The target was the Xcc1710-like domain-containing protein from Burkholderiales.

Target sequence: MKLQPDNSGAHQGITAYGSAFVEVNGIRYTHSIIVMPEGPVRAWPAPSFAALTHACFQDLIQTLSGSAMIELLLFGSGARLRFPSPQLMTPFVERNIALETMDSHAACRTYNILAAEGRRVAAALLVGPDA

Starting nanobody, numbered sequentially along the chain: QVQLVESGGGVVQPGRSLRLSCAASGFTFGGLSMGWYRQAPGKQRELVASIFVLIDLINYADSVKGRFTISRDNSKNTMYLQMNSLKPEDTAVYYCAKKVFLPDGGVYQYWGQGTQVTVSS

In silico complex, binder last:
Amino acid sequence: MKLQPDNSGAHQGITAYGSAFVEVNGIRYTHSIIVMPEGPVRAWPAPSFAALTHACFQDLIQTLSGSAMIELLLFGSGARLRFPSPQLMTPFVERNIALETMDSHAACRTYNILAAEGRRVAAALLVGPDA
Amino acid sequence: QVQLVESGGGVVQPGRSLRLSCAASGFTFGGLSMGWYRQAPGKQRELVASIFVLIDLINYADSVKGRFTISRDNSKNTMYLQMNSLKPEDTAVYYCAKKVFLPDGGVYQYWGQGTQVTVSS
Repeated sequence: MKLQPDNSGAHQGITAYGSAFVEVNGIRYTHSIIVMPEGPVRAWPAPSFAALTHACFQDLIQTLSGSAMIELLLFGSGARLRFPSPQLMTPFVERNIALETMDSHAACRTYNILAAEGRRVAAALLVGPDA
Repeated sequence: QVQLVESGGGVVQPGRSLRLSCAASGFTFGGLSMGWYRQAPGKQRELVASIFVLIDLINYADSVKGRFTISRDNSKNTMYLQMNSLKPEDTAVYYCAKKVFLPDGGVYQYWGQGTQVTVSS
């Protein structure tokens, strides 16, 4: 599906997605990624929902801490809605980062809207054939 | 400020239906999501159904898919949960919830006080 993000602010926008990829500013990614309005797209070493670990979310926190204060994290759980365990979410609560869980394609659409509104939003997206 | 008031709970036999209502009042700037949660005795509060306002996406917990329907009537500022084919495991206090962006940044979730649903013979 093609998307039309507002790129007038020179920020990362999601431009397409499919069953096993997400495209950011015309670049296709076939693995899990972290997208923020500013800074490069980061690889997220989380190949599937079943493979999620505490270390995956610690890596995510580290990435978010290196940018502007993020107020909302969109977790794209892959092809269908799945909720991570509450224990994995504790570090986000401690940092006052709200989290919303949705399937990865819904997270792409939501990210584009919020980023275009100037919100400090990040998207952590499970992407790939087993996502 | 936002106030959420649930109604429509009660005691019903298995297989019957109930319709829950959530009347919202107050300013609802920057809405992100709305939903129904439930908490059974001795269990954690869990999501039942949600609406992500910005993309008009409706999600259901696997345990209620095909039996429950979330909807809203914007003219009455009211959200509904139609619960069909009720089972004893649906027994819980049901809470209406709304997540919004705060004016100064950040996200806050408002909760209603809950309405009891009991499914028993």

All structures and binding changes described here were computed, not measured.

The first variant swapped binder lysine 99 to tyrosine, glycine 105 to alanine and valine 107 to threonine, all in CDR3. Lys99 had formed a salt bridge with target Glu100 and a hydrogen bond to the backbone of target Leu99. Gly105 had grazed target Glu71 and Arg119, and Val107 had rested on target Ala98. The predicted outcome was a large loss against the start, which remained the running best. No reliable pose emerged. Losing the salt bridge was a plausible cause, though no swap was tested alone.

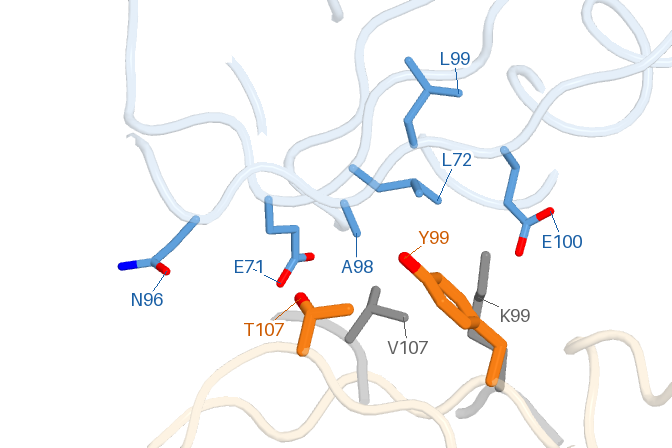
Lysine 99 to tyrosine and valine 107 to threonine, laid onto the earlier pose, with old side chains gray, new ones orange and target residues, including Ala98, Leu99 and Glu100, blue. Only one of the repeated predictions is pictured each time, with dashes for its possible hydrogen bonds; the text follows the consensus of the predictions, so the two can differ.

The next variant changed leucine 102 to isoleucine in CDR3, where the leucine had only brushed target Arg119. Carrying this swap, the binder was predicted to bind about like the running best, and the leucine stayed. Ile102 made no lasting contact, suggesting that the branching of this peripheral side chain mattered little.

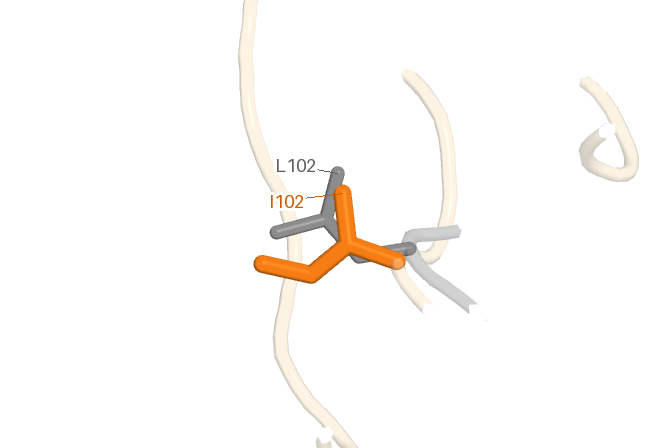
Leucine 102 to isoleucine, with no target residue close enough to be drawn.

Glycine 105 to valine added a side chain where CDR3 had skimmed target Glu71 and Arg119. This binder was expected to attach less firmly than the running best. Its placement was uncertain, but a branched side chain may have crowded the target or restricted a turn that glycine allowed.

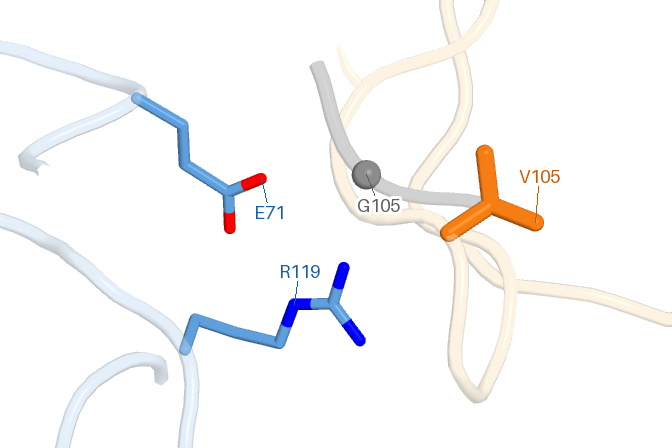
Glycine 105 to valine, beside target Glu71 and Arg119.

Serine 33 to isoleucine in CDR1 came with phenylalanine 101 to tyrosine in CDR3. Ser33 had hydrogen-bonded to target Glu100, while Phe101 had sat against target Glu71, Leu72, Leu114 and Arg119. For predicted binding, the pair was very harmful. The complex could not be modelled with confidence. Isoleucine lacked the hydroxyl for the hydrogen bond, and tyrosine brought one into a partly nonpolar site, so either could have been responsible.

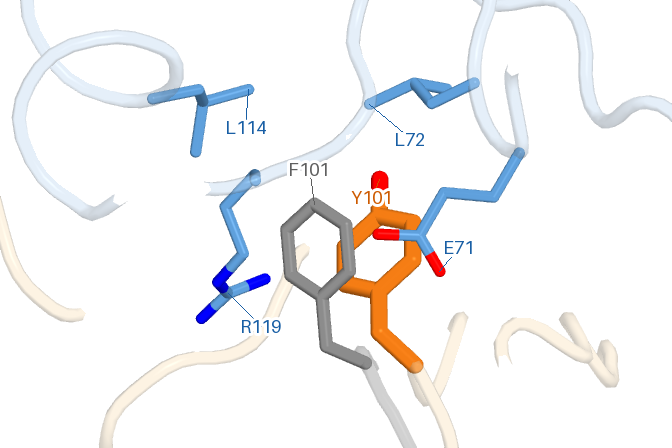
Phenylalanine 101 to tyrosine, among target Glu71, Leu72, Leu114 and Arg119.

Another variant combined binder serine 33 to histidine, phenylalanine 52 to histidine and leucine 102 to tryptophan. Ser33 had bonded to target Glu100, Phe52 in CDR2 had lain on target Glu100 and Met102, and Leu102 had just reached target Arg119. Against the running best, the computed outcome was a heavy loss. There was no dependable pose to inspect, but the two histidines may have disturbed the fit around Glu100, one being bulkier than its predecessor and the other more polar.

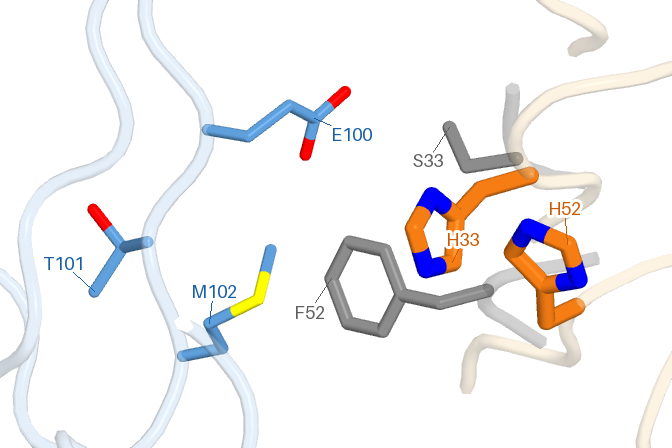
Phenylalanine 52 and serine 33 to histidine, laid onto the earlier pose near target Glu100, Thr101 and Met102.

Isoleucine 55 to valine shortened a CDR2 side chain that had leaned on Ala106 and Arg109 in a target helix. With valine, the binder was predicted to bind worse than the running best. The new contacts were unresolved. Since valine was also nonpolar and branched, the missing carbon had probably helped fill the space against the helix.

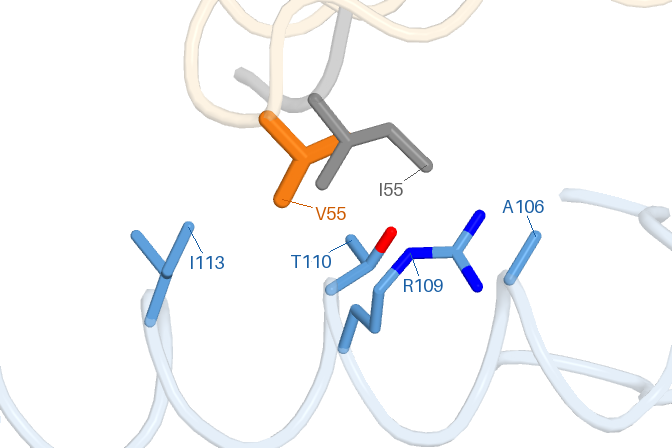
Isoleucine 55 to valine, facing target Ala106, Arg109, Thr110 and Ile113.

Phenylalanine 52 to serine and phenylalanine 101 to glutamine replaced two binder rings. The first had covered target Glu100 and Met102, the second the patch around target Leu72 and Leu114. The variant was expected to attach far less firmly than the running best, and it had no convincing pose. Small or polar side chains likely could not replace the broad nonpolar faces, although the cost could not be divided between the sites.

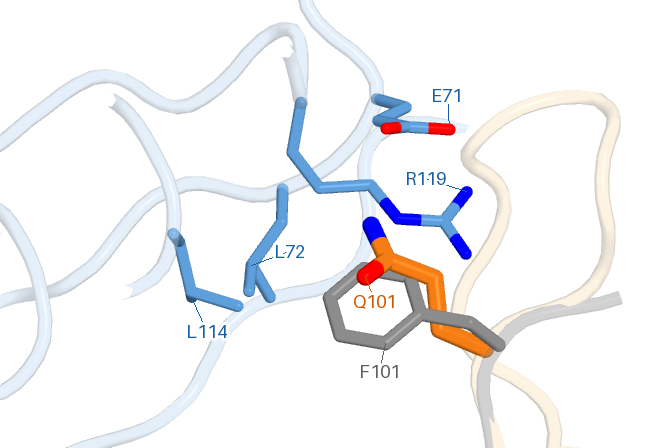
Phenylalanine 101 to glutamine, laid onto the earlier pose with target Glu71, Leu72, Leu114 and Arg119.

Leucine 32 to arginine in CDR1 was paired with phenylalanine 101 to isoleucine. Both old residues had touched target Leu72, and Leu32 had also met target Glu100. The swaps were severely detrimental to modelled binding. The geometry remained uncertain, but a charge beside Leu72, or the loss of the flat ring, could have spoiled this shared nonpolar contact.

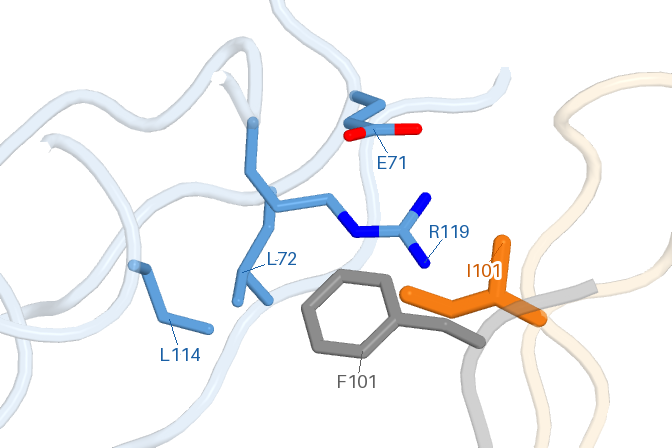
Phenylalanine 101 to isoleucine, laid onto the earlier pose amid target Glu71, Leu72, Leu114 and Arg119.

The following variant took binder phenylalanine 29 to methionine and isoleucine 55 to glutamine. Phe29 in CDR1 had made no stable contact, whereas Ile55 had rested on target Ala106 and Arg109. The predicted result was a loss relative to the running best, with no trustworthy pose. Glutamine may have been too polar for the helix contact, though an effect of methionine on the shape of CDR1 could not be excluded.

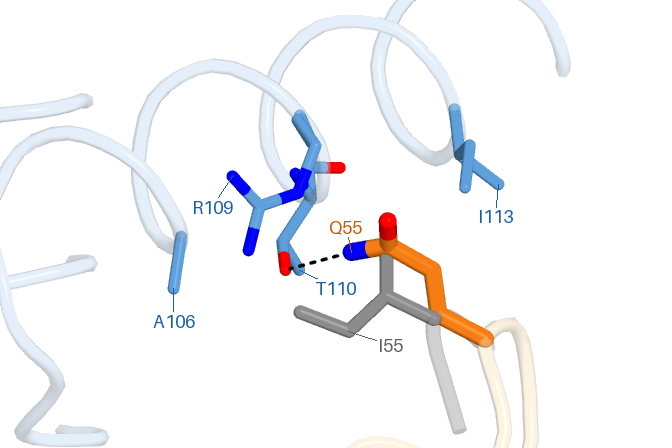
Isoleucine 55 to glutamine, beside target Ala106, Arg109, Thr110 and Ile113.

Glycine 30 to serine, leucine 57 to glutamine and aspartate 104 to serine put one swap in each CDR. Only Leu57 had touched the target, lightly, at Ala106. Carrying all three, the binder was predicted to bind better, and it became the running best. Ser30 hydrogen-bonded to target Arg119, Gln57 lay loosely against target Met102, Asp103 and Ala106, and Ser104 found no steady partner. The new hydrogen bond and a polar group near Asp103 may both have helped, but their shares were unknown.

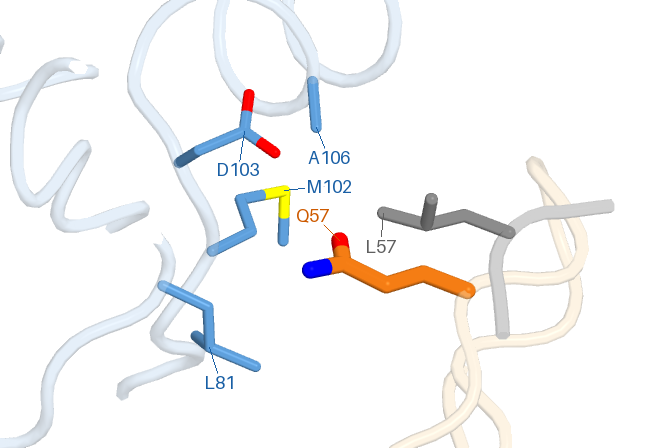
Leucine 57 to glutamine, near target Leu81, Met102, Asp103 and Ala106.

On that background came binder leucine 32 to histidine, serine 33 to threonine and valine 107 to isoleucine. The old residues had contacted target Leu72, Glu100 and Ala98, respectively. This variant was expected to hold the target much less firmly than the running best. It could not be placed reliably. Histidine may have suited Leu72 poorly, and even the two conservative swaps added bulk at existing contacts.

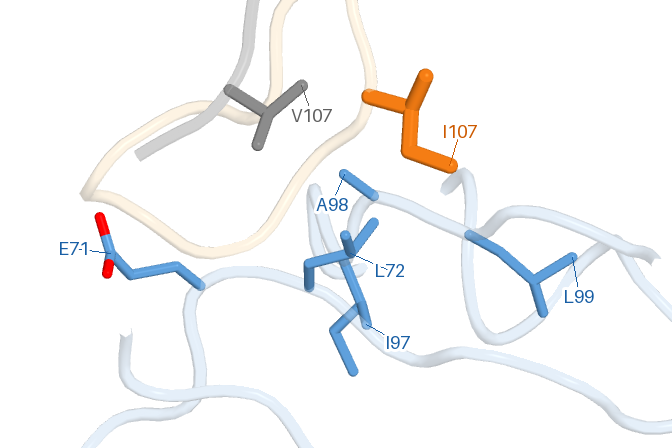
Valine 107 to isoleucine, laid onto the earlier pose near target Glu71, Leu72 and Ala98.

Glycine 31 to aspartate in CDR1 accompanied lysine 99 to arginine in CDR3. Gly31 had lacked a steady contact, and Lys99 had paired with target Glu100. For predicted binding, the combination was highly beneficial, and it became the running best. Arg99 kept the salt bridge and hydrogen-bonded to the backbone of target Leu99, while binder Val107 gained contact with target Leu72. Asp31 had no stable partner, and this variant alone could not show which swap mattered.

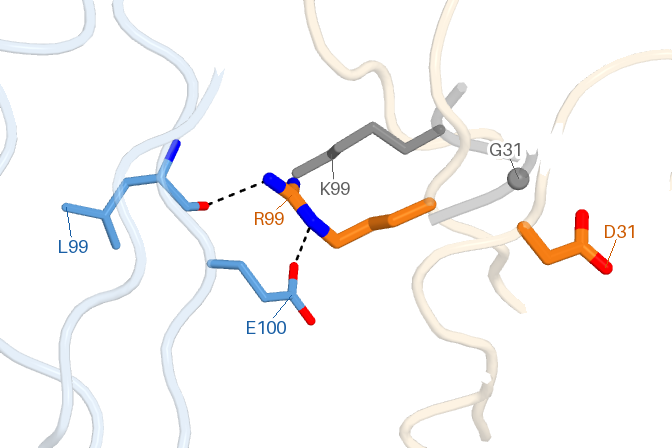
Lysine 99 to arginine and glycine 31 to aspartate, with target Leu99 and Glu100.

Next were binder serine 50 to aspartate, glutamine 57 to arginine and glycine 106 to aspartate. Ser50 in CDR2 had made no regular contact, Gln57 by then had hydrogen bonds to target Asp103 and Arg109, and the Gly106 backbone had bonded to target Glu71. The computed outcome was a large loss against the running best. With the pose unresolved, charge repulsion was only a possible explanation: Arg57 would have been near Arg109, and Asp106 near Glu71.

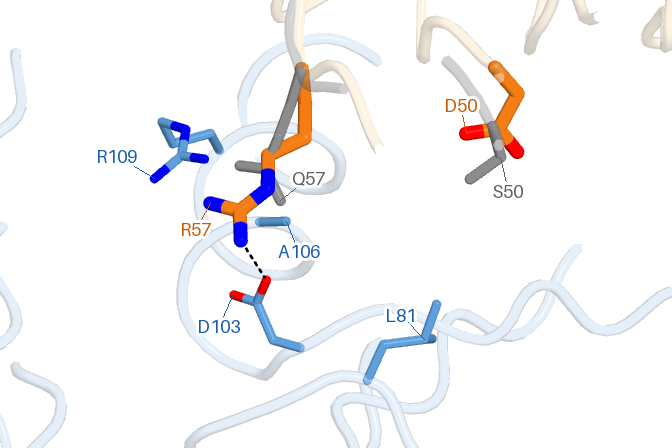
Glutamine 57 to arginine and serine 50 to aspartate, with target Leu81, Asp103, Ala106 and Arg109.

Isoleucine 55 to serine put a small polar residue where the binder had pressed against target Ala106 and Arg109. With serine, it was predicted to bind far worse than the running best. Ser55 still touched Ala106 and made a backbone hydrogen bond to Arg109. Binder Leu54 gained contact with target Thr110, and Gln57 engaged target Asp103 more fully but lost its bond to Arg109. Farther away, binder Leu32 and Leu47 lost contact with target Glu100 and Phe83, respectively. The bulk of isoleucine thus seemed to help seat the whole binder.

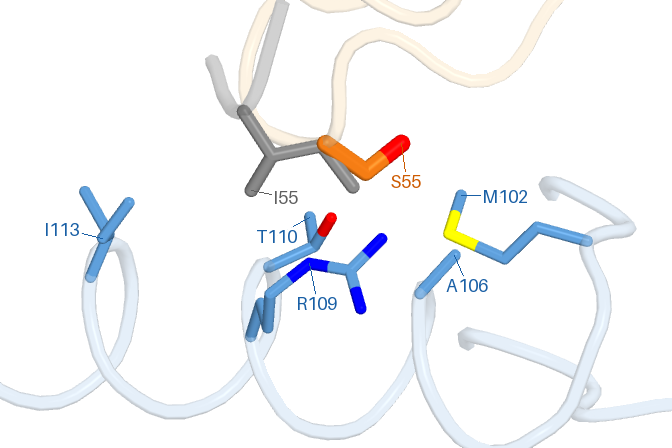
Isoleucine 55 to serine, with target Met102, Ala106, Arg109, Thr110 and Ile113.

A further variant carried binder isoleucine 55 to tryptophan, arginine 99 to glutamine and phenylalanine 101 to tyrosine. On the target, Ile55 had touched Ala106 and Arg109, Arg99 had engaged Leu99 and Glu100, and Phe101 had met Leu72, Leu114 and Arg119. Attachment was expected to be far weaker than for the running best, and no clear pose was found. An oversized ring, a missing charge and an added hydroxyl were all possible causes.

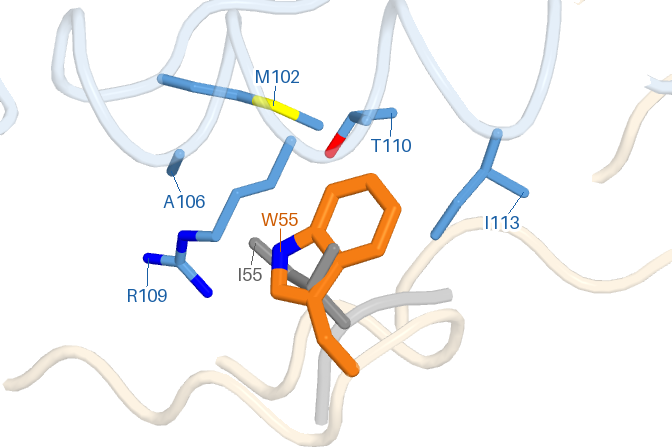
Isoleucine 55 to tryptophan, laid onto the earlier pose by target Met102, Ala106, Arg109 and Ile113.

Arginine 99 to lysine restored the original CDR3 residue where arginine had bonded to target Glu100 and the backbone of target Leu99. The swap was beneficial for predicted binding and gave a new running best. Lys99 kept both interactions and also lay against Glu100, suggesting a closer fit. This variant differed only by Asp31 from the one that introduced Ser30, Gln57 and Ser104, so the earlier large gain traced to the aspartate. Direct contacts did not explain its effect.

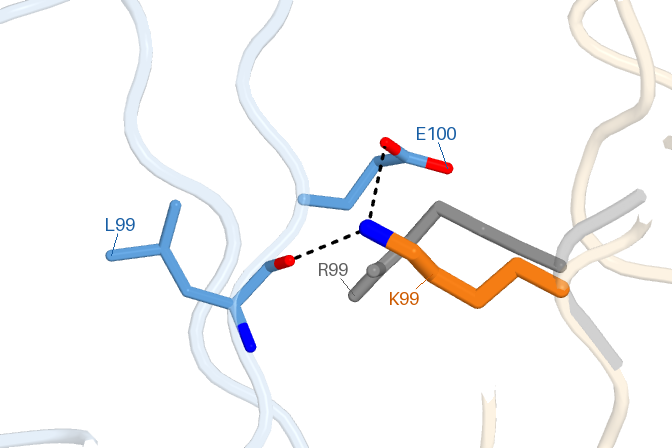
Arginine 99 to lysine, beside target Leu99 and Glu100.

That variant was the best overall, with a confidently modelled interface and far better predicted binding than the start. It carried glycine 30 to serine, glycine 31 to aspartate, leucine 57 to glutamine and aspartate 104 to serine.

Final sequence: QVQLVESGGGVVQPGRSLRLSCAASGFTFSDLSMGWYRQAPGKQRELVASIFVLIDQINYADSVKGRFTISRDNSKNTMYLQMNSLKPEDTAVYYCAKKVFLPSGGVYQYWGQGTQVTVSS

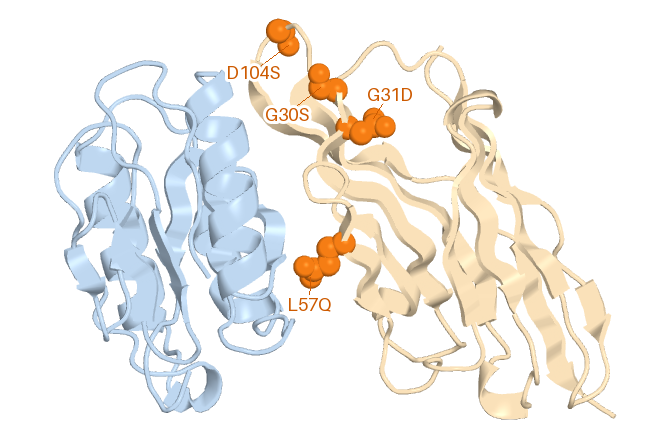
The final complex, with the target pale blue, the binder pale orange and side chains that differ from the start as orange spheres.

The predictions favored a binder that met target Glu100 with a positive charge at position 99, preferably lysine, and a small hydrogen-bonding serine at 33. Nonpolar side chains surrounded this pair: Leu32, Phe101 and Val107 around target Leu72, Phe52 on target Leu81, Met102 and Ala106, and Leu54 and Ile55 along the target helix. Single swaps supported isoleucine at 55 and glycine at 105, while most other preferences rested on combined swaps. Binder Leu47, Leu54 and Asn59 made contacts but were never varied.

At the edges, the predictions favored Asp31 and, as a group, Ser30, Gln57 and Ser104, with the neutral glutamine bonding to both target Asp103 and Arg109. They argued against shrinking Ile55 or putting valine at 105 and, less directly, against removing the charge at 99, enlarging Ser33, making Leu32 polar, replacing Phe52 or Phe101, or placing like charges beside target Glu71 and Arg109.